# A nanobody against a DUF721 domain-containing protein

This site, on a DUF721 domain-containing protein from Actinomycetota, posed a problem of mixed chemistry. A helical stretch carried an aromatic ring alongside positive and negative charges, while nearby strands offered mostly nonpolar side chains and backbone. A binder had to cover the greasy surfaces without leaving charged or polar groups buried and unpartnered.

Target sequence: MNREPEKINPNNNSLGINFKNSKKIENYITNSHYKWAEDVVAGPVLGDTLVVYVDNSRVKKIVQLDEQNLLINIEKNTKISLKNIDIQISNLKQ

Starting nanobody: QVQLQESGGGLVQAGGSLRLSCAASGSTLRFYYAGWYRQAPGKQREFVAISLGEYTEYAGSVKGRFTISRDNAKNTVYLQMNSLEPEDTAVYYCNVDRRGKEYWGQGTQVTVSA

Backbone model:
């Protein structure tokens, strides 16, 4: 097999295919004004739905109240258009 | 901050299996994005597998043969590699990411002989 050597491109090793958008959204949330930003983990984008992990039901309710604002700001800041959020409670301490 | 140590690489015949391990220290990995990438000589590093929570994804070329898993008690991420082919030969790297902070292991060599 006779090929030219590929140049190493830093951008080619950054993300897996289906988690690429979730990492963009996680970066946005991390730098956002939401007081709950450090209490969530952005999961995969499945179609037009973002999975979001939260620690407990109190955080879930707070994020739910911000859902429409969050979806608008995600699109504005990342160009990723979403219809809803699937919030899953995961106990980060276990 | 987070240090990653891969192990489990080596030489194996085609059709064989290996399990790679990536042990983390310095922070718990529970809700880090955790994944495996590989780089063959003369090629770009490519995605192999990633997990977060209950969700996993695989590159098409390894789906059905490779399985990513975690043991949170041991703070370790695994890659079970079955039905290995010569084109799976590469240095395999563990990667973790949380809120834009990425950490990489030093890599472990996997060589698959015909």
């Amino acid at each position: 097999m006779n090929r030219e050597p590929e140049k190493i491109n830093p951008n080619n090793n950054s993300l897996g295919i289906n988690f690429k958008n979730s990492k963009k959204i996680e970066n946005y949330i991390t730098n956002s004004h939401y007081k709950w930003a450090e209490d969530v983990v952005a999961g995969p984008v499945l179609g037009d739905t973002l999975v979001v992990y939260v620690d407990n039901s109190r955080v879930k309710k707070i994020v739910q109240l911000d859902e429409q604002n969050l979806l608008i700001n995600i699109e504005k800041n990342t160009k990723i258009s979403l219809k809803n959020i699937d919030i899953q409670i995961s106990n980060l301490k276990q | 901050q987070v240090q990653l140590q891969e192990s489990g690489g080596g030489l194996v015949q085609a059709g064989g299996s290996l399990r790679l391990s990536c042990a983390a220290s310095g922070s718990t990995l529970r809700f880090y994005y955790a994944g495996w990438y590989r780089q063959a000589p003369g090629k770009q590093r490519e995605f192999v597998a990633i997990s977060l929570g209950e969700y996993t994804e695989y590159a098409g070329s390894v789906k059905g043969r490779f399985t990513i898993s975690r043991d949170n008690a041991k703070n370790t991420v695994y890659l079970q590699m079955n039905s290995l082919e010569p084109e799976d030969t590469a240095v395999y790297y563990c990667n973790v990411d949380r809120r834009g902070k990425e950490y990489w292991g030093q890599g472990t060599q996997v060589t698959v002989s015909a």

All structures and binding effects described here were predicted by computation, and none was measured in the laboratory. Numbering runs sequentially along each chain and follows no antibody scheme. Each round changed the baseline, meaning the best design up to that point, and was compared with it.

## CDR2 and the target's strands

Round 1 combined G53Y, Y55I and N95L. Binder G53 had only grazed target Y53, binder Y55 had packed against target P44, L46, V51 and Y53 and hydrogen-bonded to Q88, and binder N95 had no lasting contact. Predicted binding was weaker, and the changes were dropped. In a shifted pose, the new tyrosine lay against target G43, P44 and Y53 and hydrogen-bonded to the A42 backbone. Binder I55 moved to target I17 and F19, while L95 made no stable contact. Losing the original tyrosine's strand contacts may have outweighed the gains.

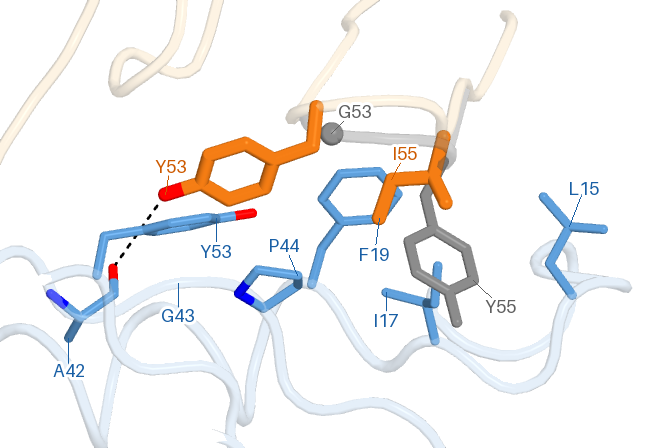
Y55I and G53Y near target F19, P44 and Y53, with the old binder laid onto the new pose, old side chains in gray, new ones in orange and target residues in blue. The close-ups each come from a single predicted structure, whose polar contacts are dashed; the text counts only contacts that most of the models share.

Round 2 tried E54Q, Y55M and R98Y. Binder E54 had brushed target Y53 and Q88, binder Y55 had covered the patch around target P44, and binder R98 had formed a salt bridge with target E26. Predicted binding was greatly reduced, so the baseline stayed. No reliable pose emerged. An aromatic contact and a charge pair had been removed together, and their effects could not be separated.

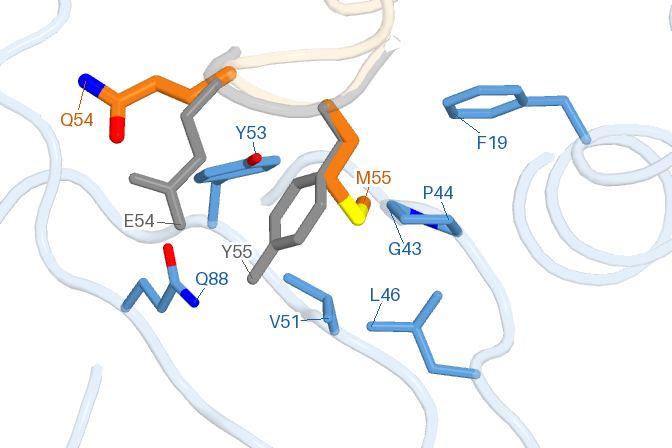
Y55M and E54Q laid onto the earlier pose, near target P44, L46, Y53 and Q88.

## CDR3 and the target's helical face

Round 3 made the single change R99I, where the binder's arginine had rested on target E26 and T30. The variant was set aside with far weaker predicted binding, and it could not be placed confidently. A branched hydrocarbon probably suited the acidic neighborhood less well than a flexible, positive side chain.

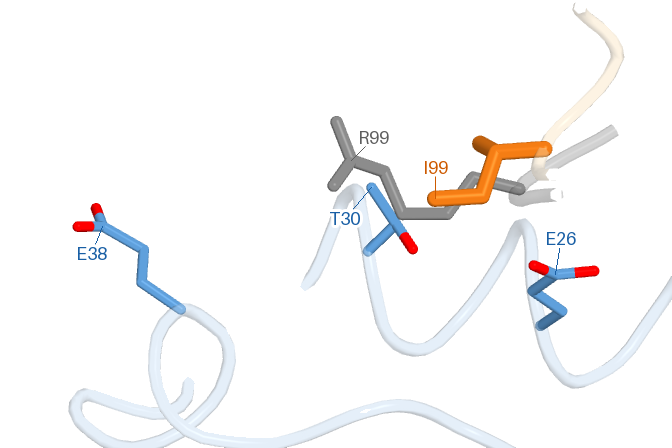
R99I beside target E26, T30 and E38.

In round 4, D97K reversed the charge of a binder residue that had packed against target K23 and formed a salt bridge with it. Predicted binding fell sharply, and D97 was retained. The model gave no dependable pose, but the likely cause was that an attractive pair had become two lysines repelling each other.

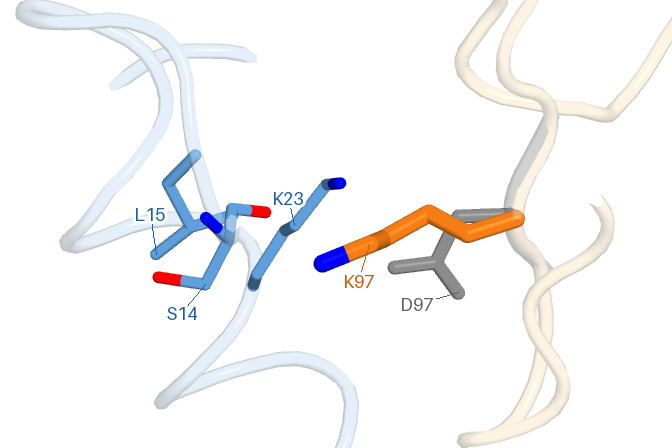
D97K laid onto the earlier pose, near target S14, L15 and K23.

Round 5 tested R99L, again replacing the arginine that lay against target E26 and T30. Predicted binding was much weaker, and the baseline stood. The pose was again uncertain. Leucine branches farther from the backbone than isoleucine, so the trouble seemed to be nonpolar bulk in a polar spot, whatever its shape.

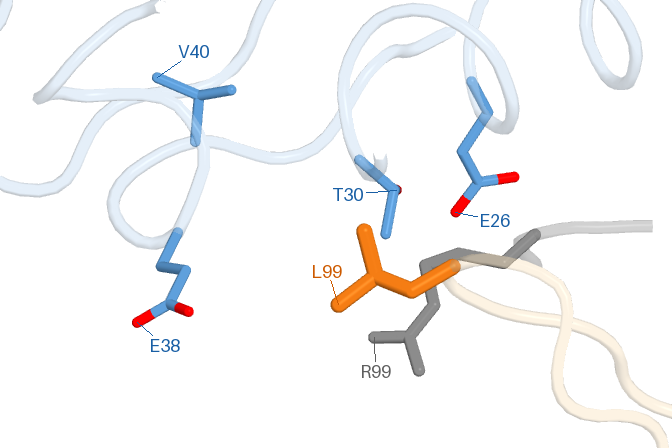
R99L near target E26, T30, E38 and V40.

Round 6 introduced R99G, removing the side chain that had contacted target E26 and T30. Predicted binding was greatly improved, and this design became the baseline. The pose shifted, and the backbone of binder G99 hydrogen-bonded to target E26 and N31. Binder Y33 gained packing on target E26, and binder F31 left target Y53 while reaching D39 and V40. Binder R30 lost its bond to the target N91 backbone. Glycine probably let the loop approach the helix and bond through its main chain, which arginine, isoleucine and leucine would all have hindered.

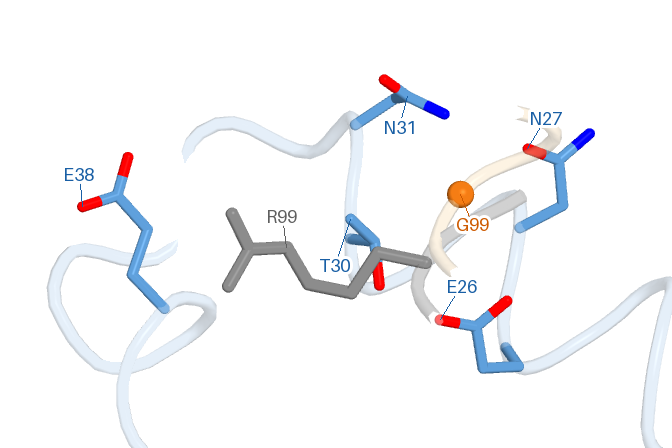
R99G beside target E26, N27, T30 and N31.

## CDR2 between target F19 and Y53

Round 7 brought together L52F, G53L and T56A. Binder L52 had packed on target I17, F19 and P44, binder G53 had skimmed target V41 and Y53, and binder T56 had no persistent contact. Predicted binding was stronger, and all three changes joined G99 in the baseline. Binder F52 lay against target F19, G43 and P44, L53 packed on target Y53, and A56 lightly touched target F19.

As the pose adjusted, binder R30 regained the target N91 backbone, Y33 packed on target S22, and Y55 on target F19. Binder F31 left target D39 and V40, and Y33 lost a bond to the target A42 backbone. Better nonpolar coverage was a plausible explanation, though this round could not credit any one change.

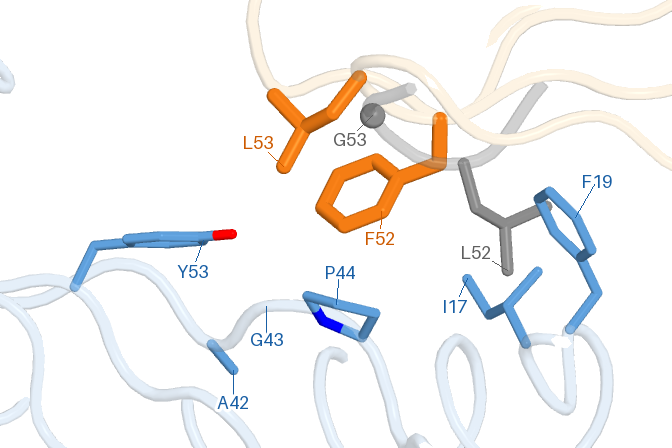
L52F and G53L near target F19, G43, P44 and Y53, with the old binder laid onto the new pose.

Round 8 reversed one of those changes with F52L, removing the ring that touched target F19, G43 and P44. Predicted binding was essentially unchanged, and the baseline kept F52. Leucine still reached target F19 and P44. In a shifted pose, binder R30 gained a hydrogen bond to target S90, and R98 lost its salt bridge with target E26. Either hydrophobic residue apparently served, so the ring was unlikely to explain the previous gain.

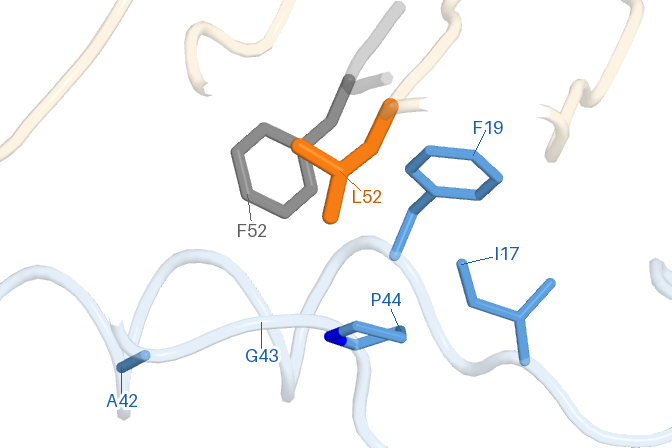
F52L among target I17, F19, G43 and P44.

Round 9 examined the neighboring position with L53S, where the binder's leucine had packed on target Y53. This left predicted binding far weaker, and L53 stayed. Serine held no lasting contact, the pose moved, and the salt bridge from binder R98 to target E26 disappeared. A small polar group probably could not replace leucine's cover of the aromatic ring, which suggested that G53L had contributed in round 7.

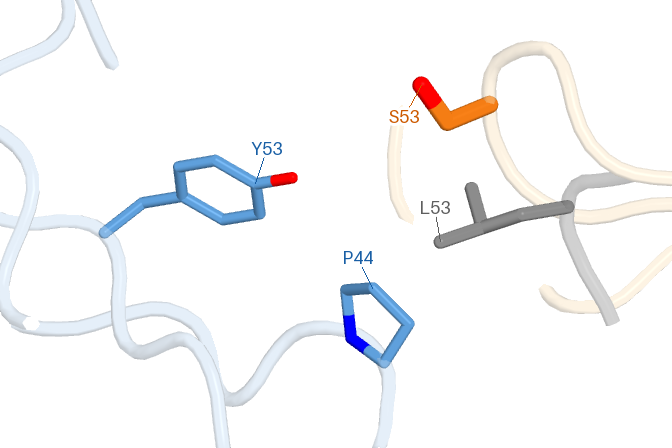
L53S near target P44 and Y53.

Round 10 combined S51T, Y55S and R98G. Binder S51 had grazed target F19, binder Y55 had packed on target I17, F19, P44 and L46, and binder R98 had lain against target E26 in a salt bridge. Predicted binding was strongly reduced, and none was kept. In the altered pose, binder S55 contacted target N13, L15, I17 and F19 and bonded to the S14 backbone. Binder T51 only brushed target P10 and F19, as G98 did target E26. Also lost were binder R30's bond to the target Q94 backbone, Y33's packing on target E26 and G99's bond to target N31. Shrinking two large side chains probably unsettled the whole interface.

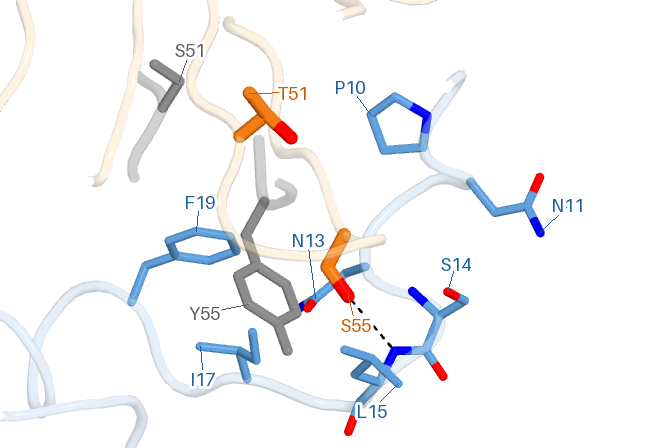
Y55S and S51T near target P10, N13, S14, L15, I17 and F19.

## The CDR loops around the helix and the target's C-terminal end

Round 11 made E57F, R98Y and G100Q. Binder E57 had rested on target F19, R98 had paired with target E26, and G100 had made glancing contact with target N27. The outcome was much weaker predicted binding, and the baseline held. With no trustworthy pose, the cause was unclear, although crowding beside G99 or loss of the positive charge could have contributed.

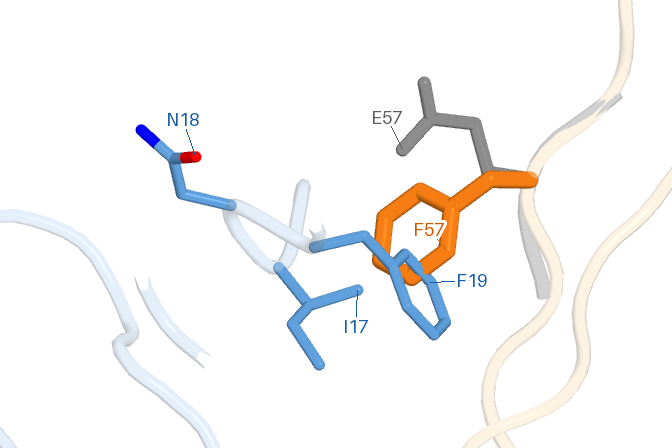
E57F laid onto the earlier pose, near target I17, N18 and F19.

In round 12, F31G removed a binder ring that had packed on target V41 and L92. Predicted binding was reduced, so F31 remained. Glycine scarcely reached target V41. The binder shifted, bringing F52 onto target V41, while R98 traded its salt bridge with target E26 for a hydrogen bond to the V40 backbone. These adjustments apparently did not make up for the lost hydrophobic packing.

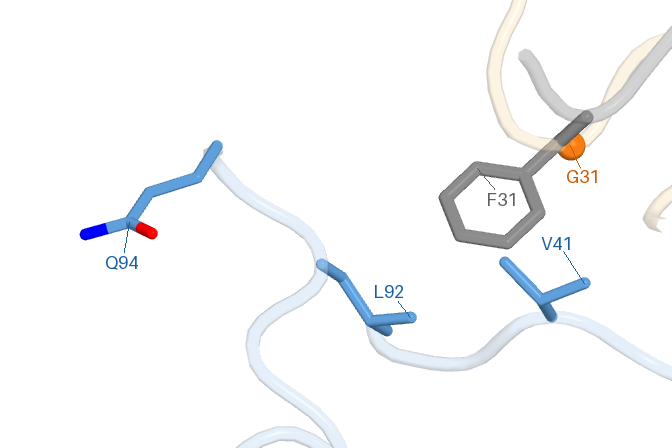
F31G near target V41, L92 and Q94.

Round 13 grouped R30E, E57M and D97K. Binder R30 had hydrogen-bonded to the backbone of target N91 and Q94 and packed on Q94, E57 had touched target F19, and D97 had paired with target K23. Predicted binding dropped steeply, and the variant was discarded. Its placement was unresolved. D97K had been damaging alone in round 4 and might have sufficed here, leaving the other changes hard to judge.

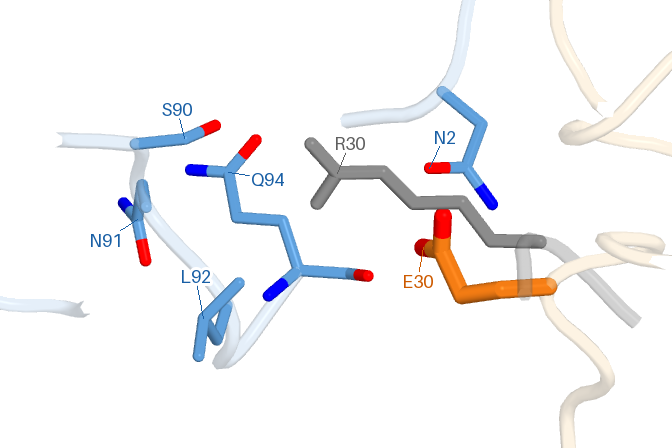
R30E laid onto the earlier pose, near target N91, L92 and Q94.

## CDR1 on and beside the helix

Round 14 tested Y33I. The binder's tyrosine had spanned target F19, S22, K23 and E26 and hydrogen-bonded to the S22 backbone. Predicted binding was weaker, and the tyrosine was kept. Isoleucine reached only target K23, and binder D97 now sat close to the like-charged target E26. The shorter, branched side chain probably covered too little of the helix.

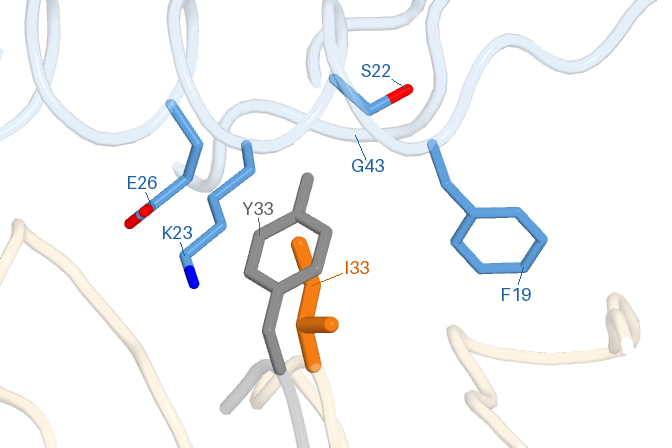
Y33I facing target F19, S22, K23 and E26.

Round 15 made T28Q at a binder position with no steady contact with the target. Predicted binding stayed about the same, and the baseline retained T28. Although the pose moved, glutamine found no regular partner either, consistent with a position outside the interface.

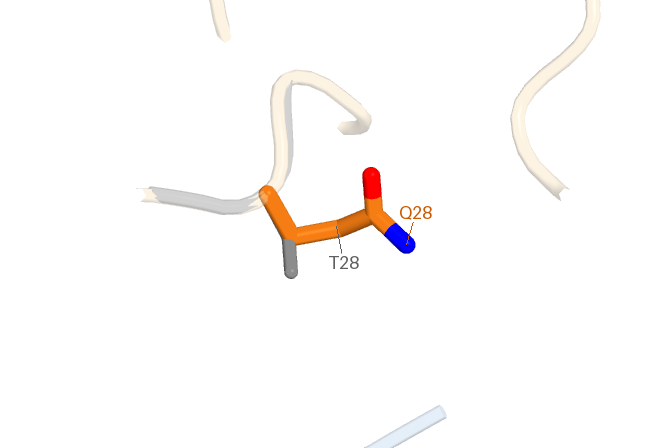
T28Q with the old binder laid onto the new pose and no target residue close enough to be drawn.

Round 16 tried Y33F, removing the hydroxyl from the binder ring that lay across target F19, S22, K23 and E26 and bonded to the S22 backbone. Predicted binding was effectively unchanged, so Y33 stayed. Despite a shift in pose, phenylalanine kept the same packing partners without the hydrogen bond. Taken with Y33I, this suggested that the ring mattered more than its hydroxyl.

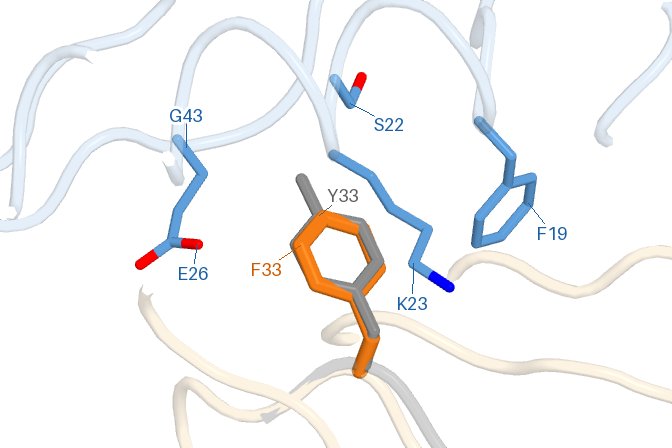
Y33F against target F19, S22, K23 and E26.

## What this target wanted from a binder

The best design came from round 7 and carried L52F, G53L, T56A and R99G. Its predicted binding was far stronger than that of the starting nanobody, and its interface was modelled with confidence.

Final nanobody: QVQLQESGGGLVQAGGSLRLSCAASGSTLRFYYAGWYRQAPGKQREFVAISFLEYAEYAGSVKGRFTISRDNAKNTVYLQMNSLEPEDTAVYYCNVDRGGKEYWGQGTQVTVSA

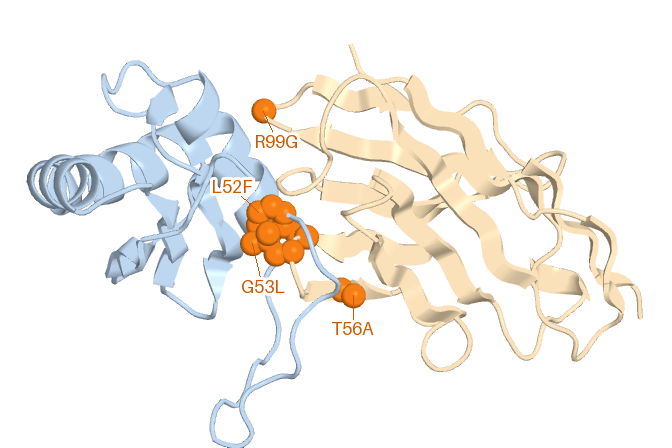
The whole final complex, with the target in pale blue, the binder in pale orange and side chains that differ from the start as orange spheres.

On the helical face, the predictions favored an aromatic ring at binder position 33, an acidic residue at 97 opposite target K23, and glycine at 99, whose backbone could reach target E26 and N31. Toward the strands, they favored hydrophobic side chains: phenylalanine at binder position 31 against target V41 and L92, leucine or phenylalanine at 52 against target F19 and P44, and leucine at 53 against target Y53.

Binder R30, Y55, E57 and R98 also contributed contacts. Every variant replacing one of them had weaker predicted binding, but each carried other changes, so the case for keeping them was less firm. The salt bridge from R98, in particular, was lost in round 8 at no evident cost.

The predictions argued against a positive charge at binder position 97, bulky aliphatic residues at 99, isoleucine in place of the ring at 33, and trimming the hydrophobic side chains at 31 or 53 down to glycine or serine, respectively.